An aspartate sits on a strand at the binding site of YceD, the large ribosomal RNA subunit accumulation protein from Nitrosomonas, with more acidic side chains and a run of leucines and isoleucines nearby.

Target sequence: MSKQFIIDTLNFIRNAGVHRGKILPAELERLRTFLSDHSGKIAYSINGIFDEKGRSTLKITINGVIALCCQRCLGKLEHDLNIKTDLLIAKNEDELAYYDEDSSVDAILASHEMDALILIEDEIILSLPIAPRHREDECSIGNVANNVPESTKLMEQHSLESLKNKFTKA

Starting minibinder, 78 residues: PSKEEILEYLAKGDGQHRFLGGGISIYVQAYRDEDGNLWARTVTRDPKKQRLVSVETWIRVSEEELEKIIDEAMEIVN

Backbone model:
Amino acid sequence: MSKQFIIDTLNFIRNAGVHRGKILPAELERLRTFLSDHSGKIAYSINGIFDEKGRSTLKITINGVIALCCQRCLGKLEHDLNIKTDLLIAKNEDELAYYDEDSSVDAILASHEMDALILIEDEIILSLPIAPRHREDECSIGNVANNVPESTKLMEQHSLESLKNKFTKA
Amino acid sequence: PSKEEILEYLAKGDGQHRFLGGGISIYVQAYRDEDGNLWARTVTRDPKKQRLVSVETWIRVSEEELEKIIDEAMEIVN
């Protein structure tokens, strides 16, 4: 199935829609700030369903591999994606506010023009590990510190002293 | 779930909790490293625009500071 980036959410769900696509990491503008390079590939599906309470839902799956920056050696780290997320679709702002009472679910407002690519990118960003690292014996011997993602720079400073003796820890 | 249940869950690490309300979705994410340090960040989605609007950096927190983050998220979403 080729890419379809724009979804009319409630219509898609009413018709039990299925959308599958493939994305290269270079296509995801905000995700790229976390990557060591643009290698890898991402496959996703979005399924329109009604959940066990009859609520309009997008069931999202994301699988693939992306290149993160190892926080020990600053080299390339292949990171596997295996994401499954359910996202409720509120028909209006009143229904969105009603879903406030169920903190076990996630919800967004219905749209006739939802950009699937933005949604997939957001779910990947939410899933990213705080401090990705190779296994100790897989690190390249590198002296390059230039590829540290912005999201991890402050944490790296706090972690460096505690990490000198604990390279085998996840 | 109660605030105490949310704090207990997040303080274990490797999880998140979503607060929805007030026209905003706030994800509080937590991670406990091998040394026992607790880390947290807040990510915000505008559910009306169907996109993330803020991704904060991870910071090291005590459980008391994590509780404050949870309190602030609960206050924002009412």
């Amino acid at each position: 199935m080729s890419k379809q980036f724009i979804i009319d959410t409630l219509n898609f769900i009413r018709n039990a829609g299925v959308h599958r696509g493939k994305i290269l990491p270079a296509e995801l503008e905000r995700l790229r700030t976390f990557l060591s390079d643009h290698s890898g590939k991402i496959a996703y599906s979005i399924n329109g369903i009604f959940d066990e309470k009859g609520r309009s839902t997008l069931k999202i799956t994301i699988n693939g591999v992306i290149a993160l920056c190892c926080q020990r050696c600053l080299g390339k780290l292949e990171h596997d994606l295996n994401i499954k997320t359910d996202l409720l679709i509120a028909k209006n702002e009143d229904e969105l506010a009603y879903y406030d009472e169920d903190s076990s679910v996630d919800a967004i407002l219905a749209s006739h023009e939802m950009d699937a690519l933005i949604l997939i990118e957001d779910e990947i960003i939410l899933s990213l590990p705080i401090a990705p690292r190779h296994r100790e014996d897989e690190c390249s011997i590198g002296n390059v510190a230039n590829n540290v993602p912005e999201s991890t720079k402050l944490m790296e400073q706090h972690s460096l002293e505690s990490l000198k003796n604990k390279f085998t820890k996840a | 779930p109660s605030k105490e249940e949310i704090l207990e869950y997040l303080a274990k690490g490797d999880g998140q909790h979503r607060f929805l309300g007030g026209g905003i979705s706030i994800y509080v994410q937590a991670y406990r490293d091998e040394d026992g340090n607790l880390w947290a960040r807040t990510v915000t989605r505008d559910p009306k625009k169907q996109r993330l609007v803020s991704v904060e950096t991870w910071i090291r927190v005590s459980e008391e500071e994590l509780e404050k983050i949870i309190d602030e998220a609960m206050e924002i979403v009412n």

Nothing was measured in a laboratory: every structure was computed, and so was every effect on binding.

That aspartate, the target's D106, met the binder's R18, Y27 and R45 in the starting model. The binder's strands also lay against the target's I125, L126 and I130, while the loop between its third and fourth strands reached the target's L96, I108 and L109. Each variant was made from and compared with the best design at that point, called the reference.

## L20S

L20, on the binder's first strand, rested against the target's L96 and D100. The predicted call for serine was no real change in binding, so the reference stayed. The pose shifted, and S20 kept the contact with D100 but lost L96. The leucine's hydrophobic contact therefore seemed to contribute little.

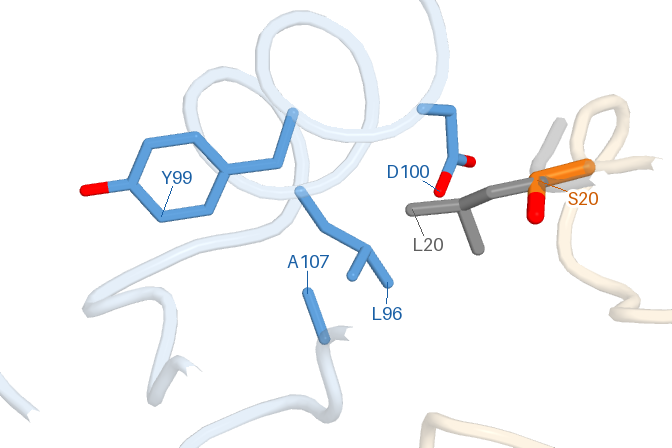
L20S near the target's L96 and D100, with the old side chain in gray, the new one in orange and target residues in blue. Here and below, any dashes link polar atoms that lie close in one sampled model; the description keeps to bonds found in a majority of the models.

## Q50W

Q50, on the binder's fourth strand, lay against the target's I108 and M114 and hydrogen-bonded to the backbone of its L109. The Q50W variant was expected to bind less tightly than the reference and was dropped. No reliable pose emerged. The rigid indole may have been too bulky for the space beside that target strand.

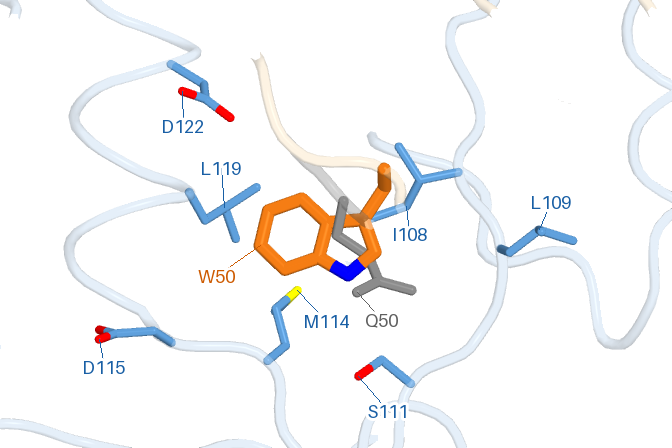
Q50W with the target's I108, L109 and M114.

## Y27N

From the binder's second strand, Y27 hydrogen-bonded to the target's D106 and pressed against both D106 and L126. Y27N was predicted to weaken binding greatly and was rejected. The complex could not be modelled with confidence. Asparagine can form hydrogen bonds, but it probably lacked the reach and the broad ring needed to engage an aspartate and a leucine at once.

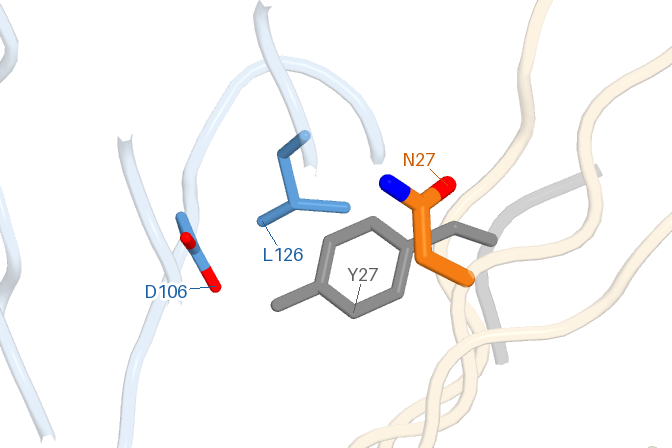
Y27N beside the target's D106 and L126.

## L20Y

Tyrosine replaced the binder's L20, the neighbour of the target's L96 and D100. The computed verdict was about the same binding, and leucine stayed. In a shifted pose, Y20 touched the target's E93, L96 and A97, hydrogen-bonded to E93, and bonded through its backbone to D100. Among other changes, the binder's H17 met the target's S103, while its P47 lost the target's I108 and L109. Gains and losses may have cancelled.

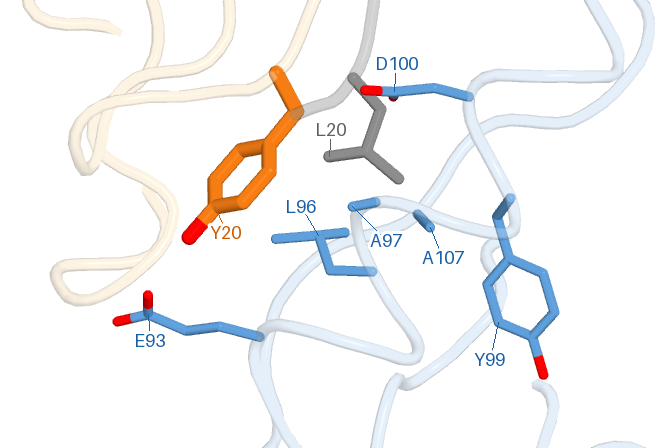
L20Y among the target's E93, L96, A97 and D100.

## E34K

The binder's E34 sat in a loop with no consistent target contact. The E34K variant was expected to bind about as well as the reference and was not adopted. Lysine found no stable partner either, which probably explains why reversing the charge mattered so little in this pose.

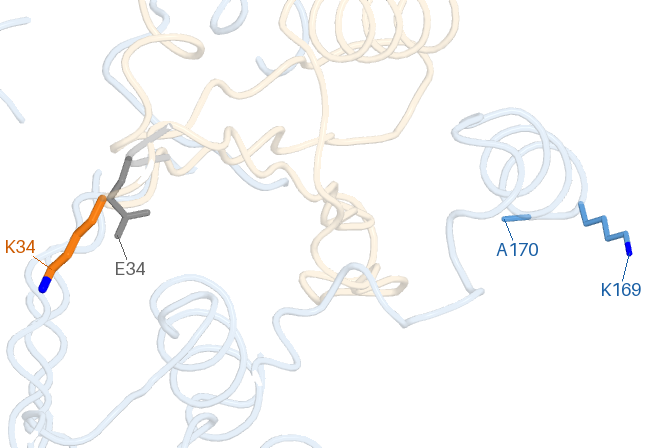
E34K with the target's K169 and A170.

## Q29L

Q29, on the binder's second strand, hydrogen-bonded to the backbone of the target's L126. Q29L weakened predicted binding severely and was discarded. It gave no trustworthy pose. Leucine is similar in size but has no polar group on its side chain, so it may have covered part of the target's backbone while leaving it without a hydrogen-bond partner.

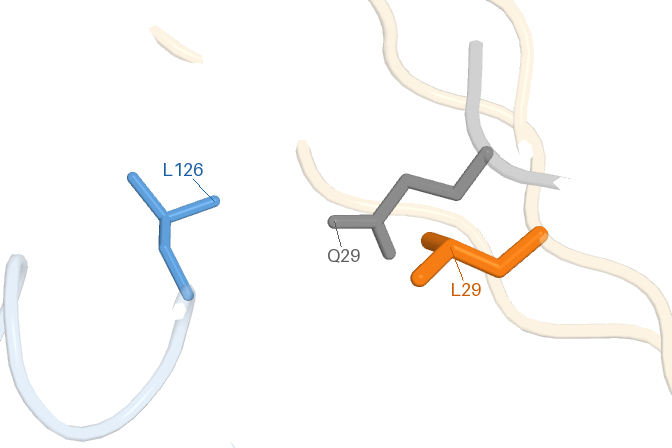
Q29L next to the target's L126.

## R51M

R51, on the binder's fourth strand, leaned on the target's I118. For methionine, the prediction was essentially unchanged binding, and arginine remained. M51 only grazed the target's R30, I118 and D122. Neither the positive charge nor firm packing appeared necessary here.

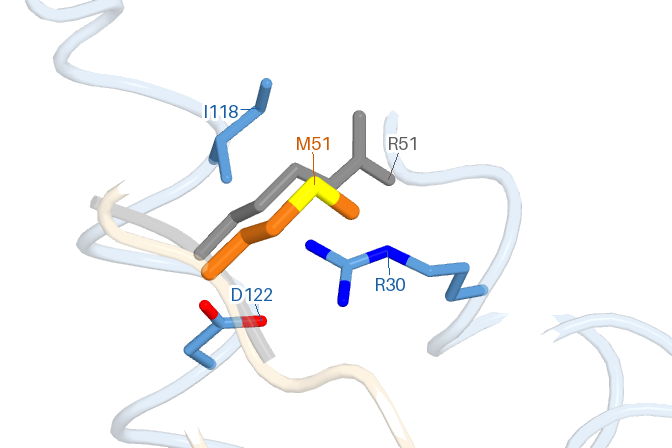
R51M near the target's R30, I118 and D122.

## P47L

The binder's loop residue P47 touched the target's L96 and I108 and shared a backbone-to-backbone hydrogen bond with its L109. The P47L variant was expected to bind more tightly, and it became the reference.

The pose shifted, with L47 still against L96 and I108 but the backbone bond absent. Leucine may have filled this hydrophobic patch better, or removing the proline ring may have let the loop settle differently. With no new partner, the contacts alone did not explain the gain.

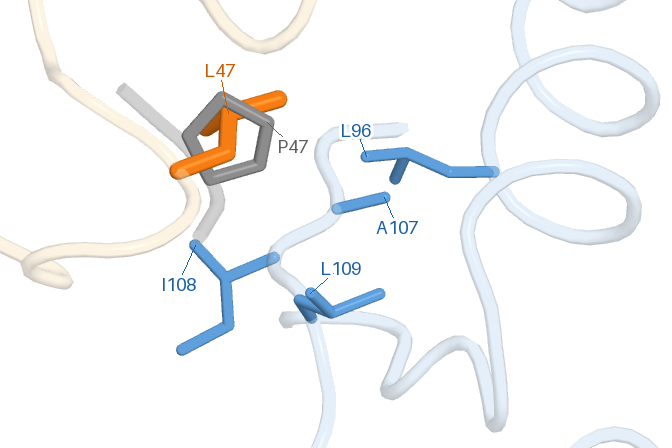
P47L with the target's L96, I108 and L109.

## V55M

In the new reference, V55 on the binder's fourth strand nestled against the target's I125 and M155. V55M was predicted to weaken binding and was set aside. The binder moved, and M55 kept I125 but lost M155, while the binder's W39 picked up the target's T152 and M155. The longer side chain probably fitted poorly where compact valine had sat, despite being hydrophobic too.

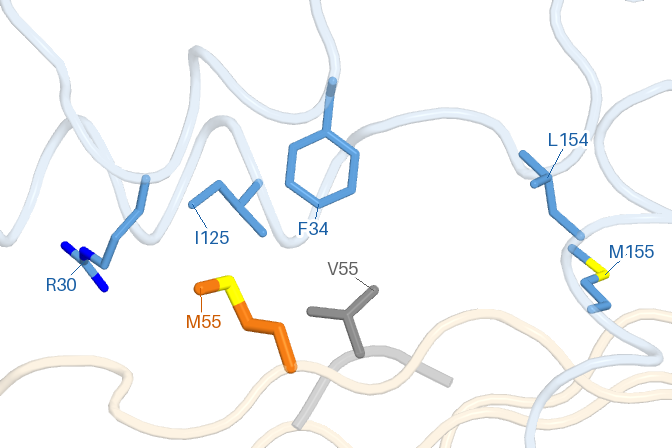
V55M among the target's F34, I125 and M155.

## V55H

Histidine was then tried in place of the binder's V55, against the same target residues, I125 and M155. The predicted call was a large loss of binding, so valine stayed. No dependable pose was obtained. Taken with the methionine result, this suggested a snug nonpolar spot where extra size was costly and a polar ring more so.

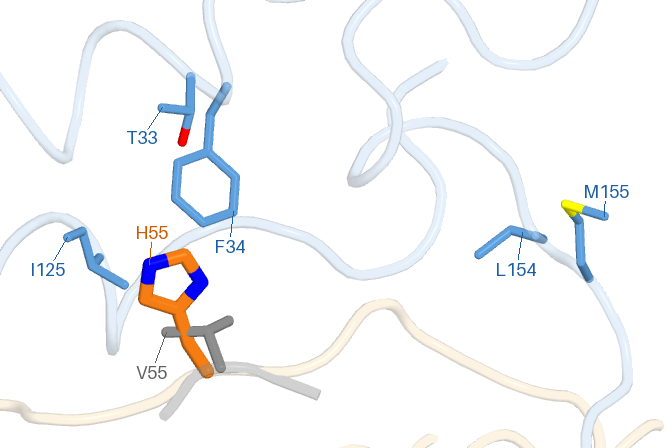
V55H near the target's F34, I125 and M155.

## Q50G

With L47 in place, the binder's Q50 hydrogen-bonded to the target's S111 and to the backbone of its L109. The Q50G variant was expected to bind about as well as the reference and was not kept. In a shifted pose, glycine only brushed the target's I108 and D122. Glutamine's bonds thus looked dispensable, pointing to bulk as the likelier problem with tryptophan, although that variant had been built on the earlier reference.

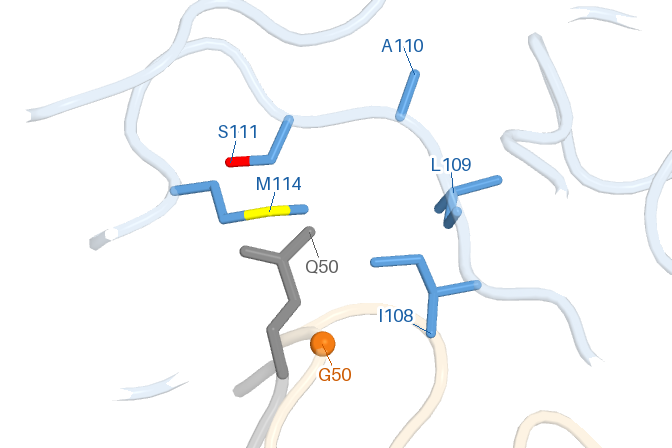
Q50G beside the target's I108, L109 and S111.

## N78Q

N78, the binder's C-terminal residue, had no lasting contact with the target. N78Q left predicted binding much as it was and was not carried forward. Glutamine made no steady contact either, so lengthening the amide side chain presumably changed nothing at the interface.

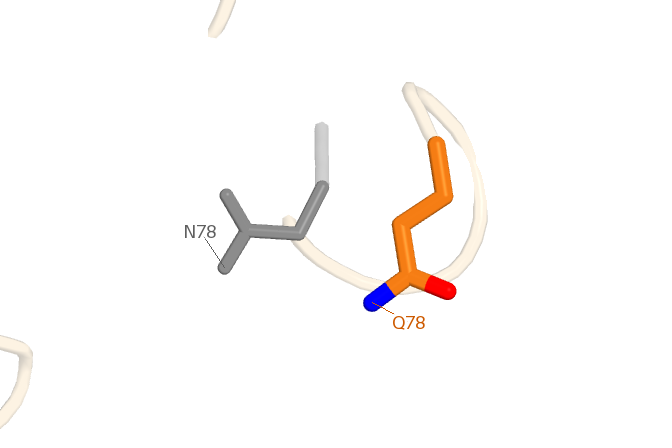
N78Q, with no target residue close enough to be drawn.

## R18Y

R18, on the binder's first strand, lay against the target's D106 and formed a salt bridge with it. The computed verdict on tyrosine was far weaker binding, and the mutation was rejected. The binder could not be placed with confidence. A neutral ring cannot replace arginine's charge pairing, which was probably an important anchor on this acidic surface.

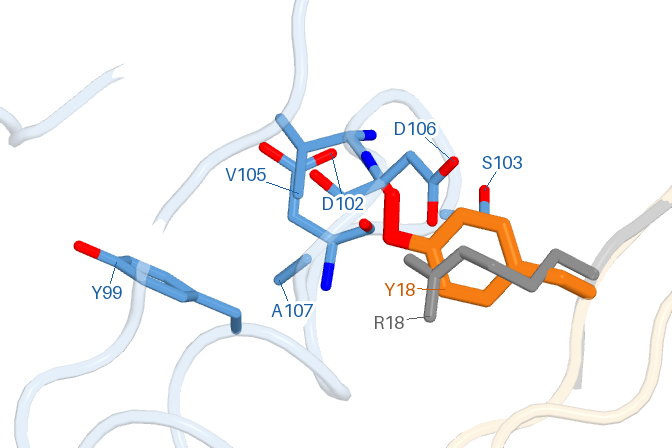
R18Y with the target's D102, S103, V105 and D106.

## E56H

The binder's loop residue E56 made only glancing contact with the target's K164. The E56H variant was expected to roughly match the reference in binding, so glutamate stayed. The pose shifted and H56 settled against the target's L163, apparently trading one minor contact for another.

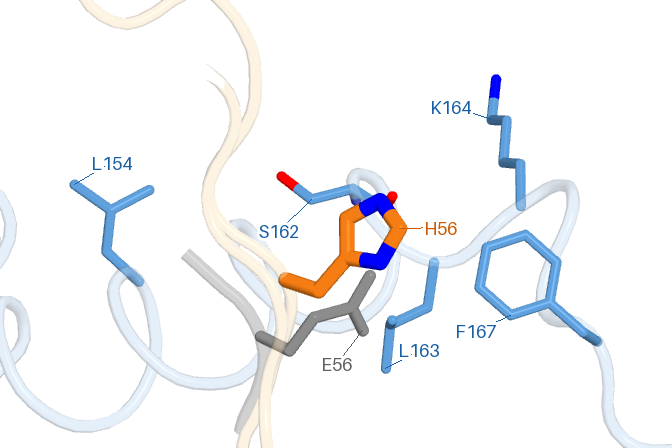
E56H near the target's L163 and K164.

## L20K

The binder's L20 still rested on the target's L96 and D100. L20K was predicted to strengthen binding greatly, and it joined P47L in the reference.

K20 kept the contact with D100 and hydrogen-bonded to the target's backbone at Y99, D102 and V105. Lysine's flexible chain ends in an ammonium group that can donate to clustered carbonyls, and the acidic surroundings should suit its charge. Leucine, serine and tyrosine all lack that combination, which probably set lysine apart.

The pose also shifted. The binder's R18 gained a hydrogen bond to the backbone of the target's S103, and the backbone of its G23 gained one to the target's D100. The binder's Y27 and Q29 lost their hydrogen bonds, and its Y31 moved off the target's I130 and onto P149.

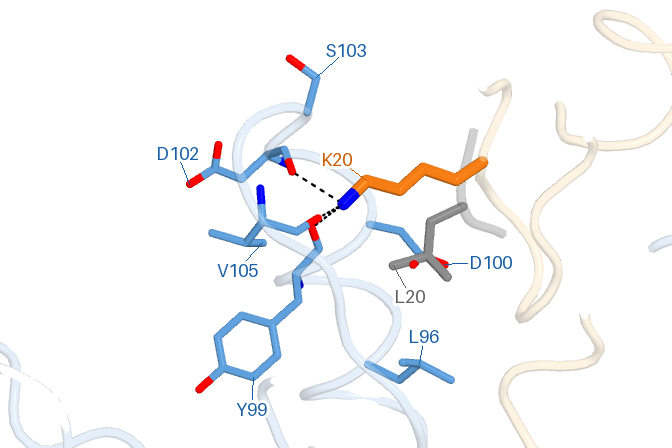
L20K among the target's Y99, D100, D102 and V105.

## E75W

E75, on the binder's second helix, formed a salt bridge with the target's K164. For tryptophan, the prediction was no appreciable change in binding, and the reference stood. W75 just skimmed the target's F167. Elsewhere, the binder gained contact with the target's I130 and L160 and gave up some with P149. The salt bridge was either worth little or offset by these rearrangements.

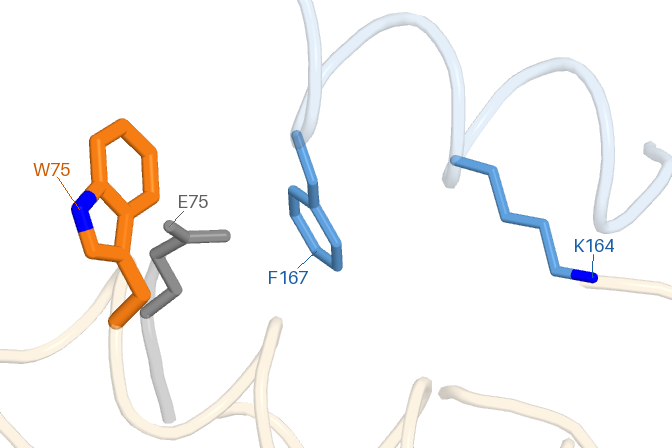
E75W beside the target's K164 and F167.

## V77R

V77, on the same binder helix, had no regular partner on the target. The V77R variant was expected to bind about as tightly as the reference and was passed over. Arginine found no partner either. The binder's Y31, W39 and W58 lost touch with the target's P149, suggesting that packing there added little.

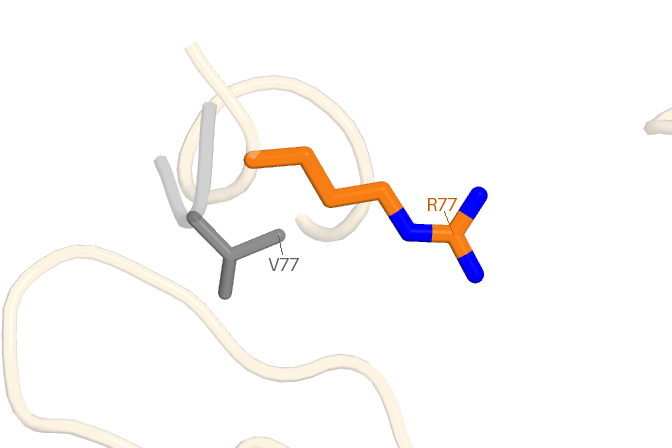
V77R, with the old binder laid onto the new pose and no target residue near enough to be drawn.

## Y31E

Y31, on the binder's second strand, lay against the target's A131 and P149. Y31E was predicted to strengthen binding and was kept.

E31 sat against the target's P129 and I130 and hydrogen-bonded to the backbone of I130. A carboxylate readily accepts a bond from a backbone amide, which may have secured this target loop better than the ring had. Across the interface, the binder's R18 and Y27 regained their packing against the target's D106, and Y27 its hydrogen bond, although the binder's G23 lost its bond to the target's D100. Some of the benefit may therefore have been indirect.

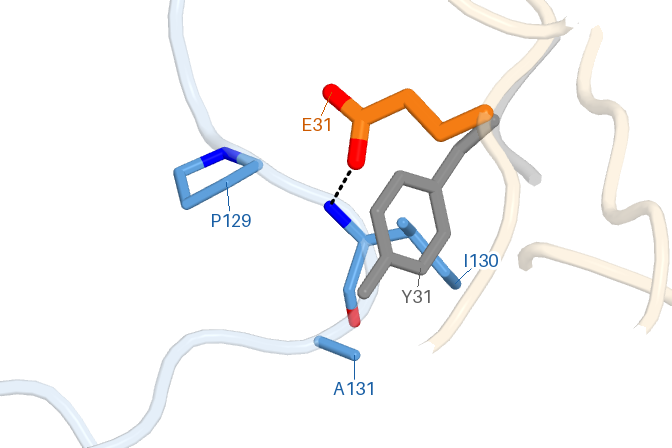
Y31E with the target's P129, I130 and A131, the old binder laid onto the new pose.

## What the predictions favor

The best design carried L20K+Y31E+P47L. It was predicted to bind far better than the start, and its interface was modelled with confidence.

Final sequence: PSKEEILEYLAKGDGQHRFKGGGISIYVQAERDEDGNLWARTVTRDLKKQRLVSVETWIRVSEEELEKIIDEAMEIVN

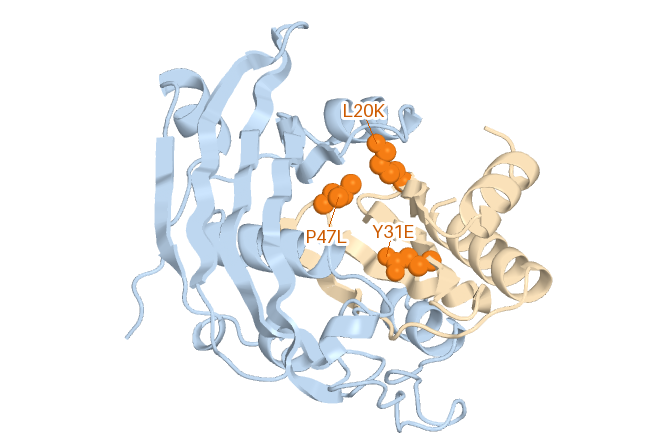
The whole final complex, with the target in pale blue, the binder in pale orange and the side chains that differ from the start as orange spheres.

Along the target's acidic stretch from Y99 to D106, the predictions favored long, positively charged binder side chains: arginine at position 18 for the salt bridge and lysine at 20 for the backbone. They also favored tyrosine at binder position 27, spanning the target's D106 and L126. Even the hydrophobic stretch seemed to want polar partners for its backbone, with the binder's Q29 bonded to the target's L126 and its E31 to I130 in the final model. The binder's R41 likewise held the backbone of the target's I125, and its R45 paired with the target's E123, but neither arginine was varied.

For nonpolar packing, the predictions favored leucine at binder position 47, against the target's L96 and I108, and compact valine at 55, against its I125. The mutations tried at binder positions 34, 51, 56, 75, 77 and 78 made little difference, though E34 formed salt bridges with the target's R72 and R133 in the final model and may no longer be so tolerant. The predictions argued against removing the charge at binder position 18, the ring at 27 or the amide at 29, and against a bulky ring at 50 or a larger or more polar side chain at 55.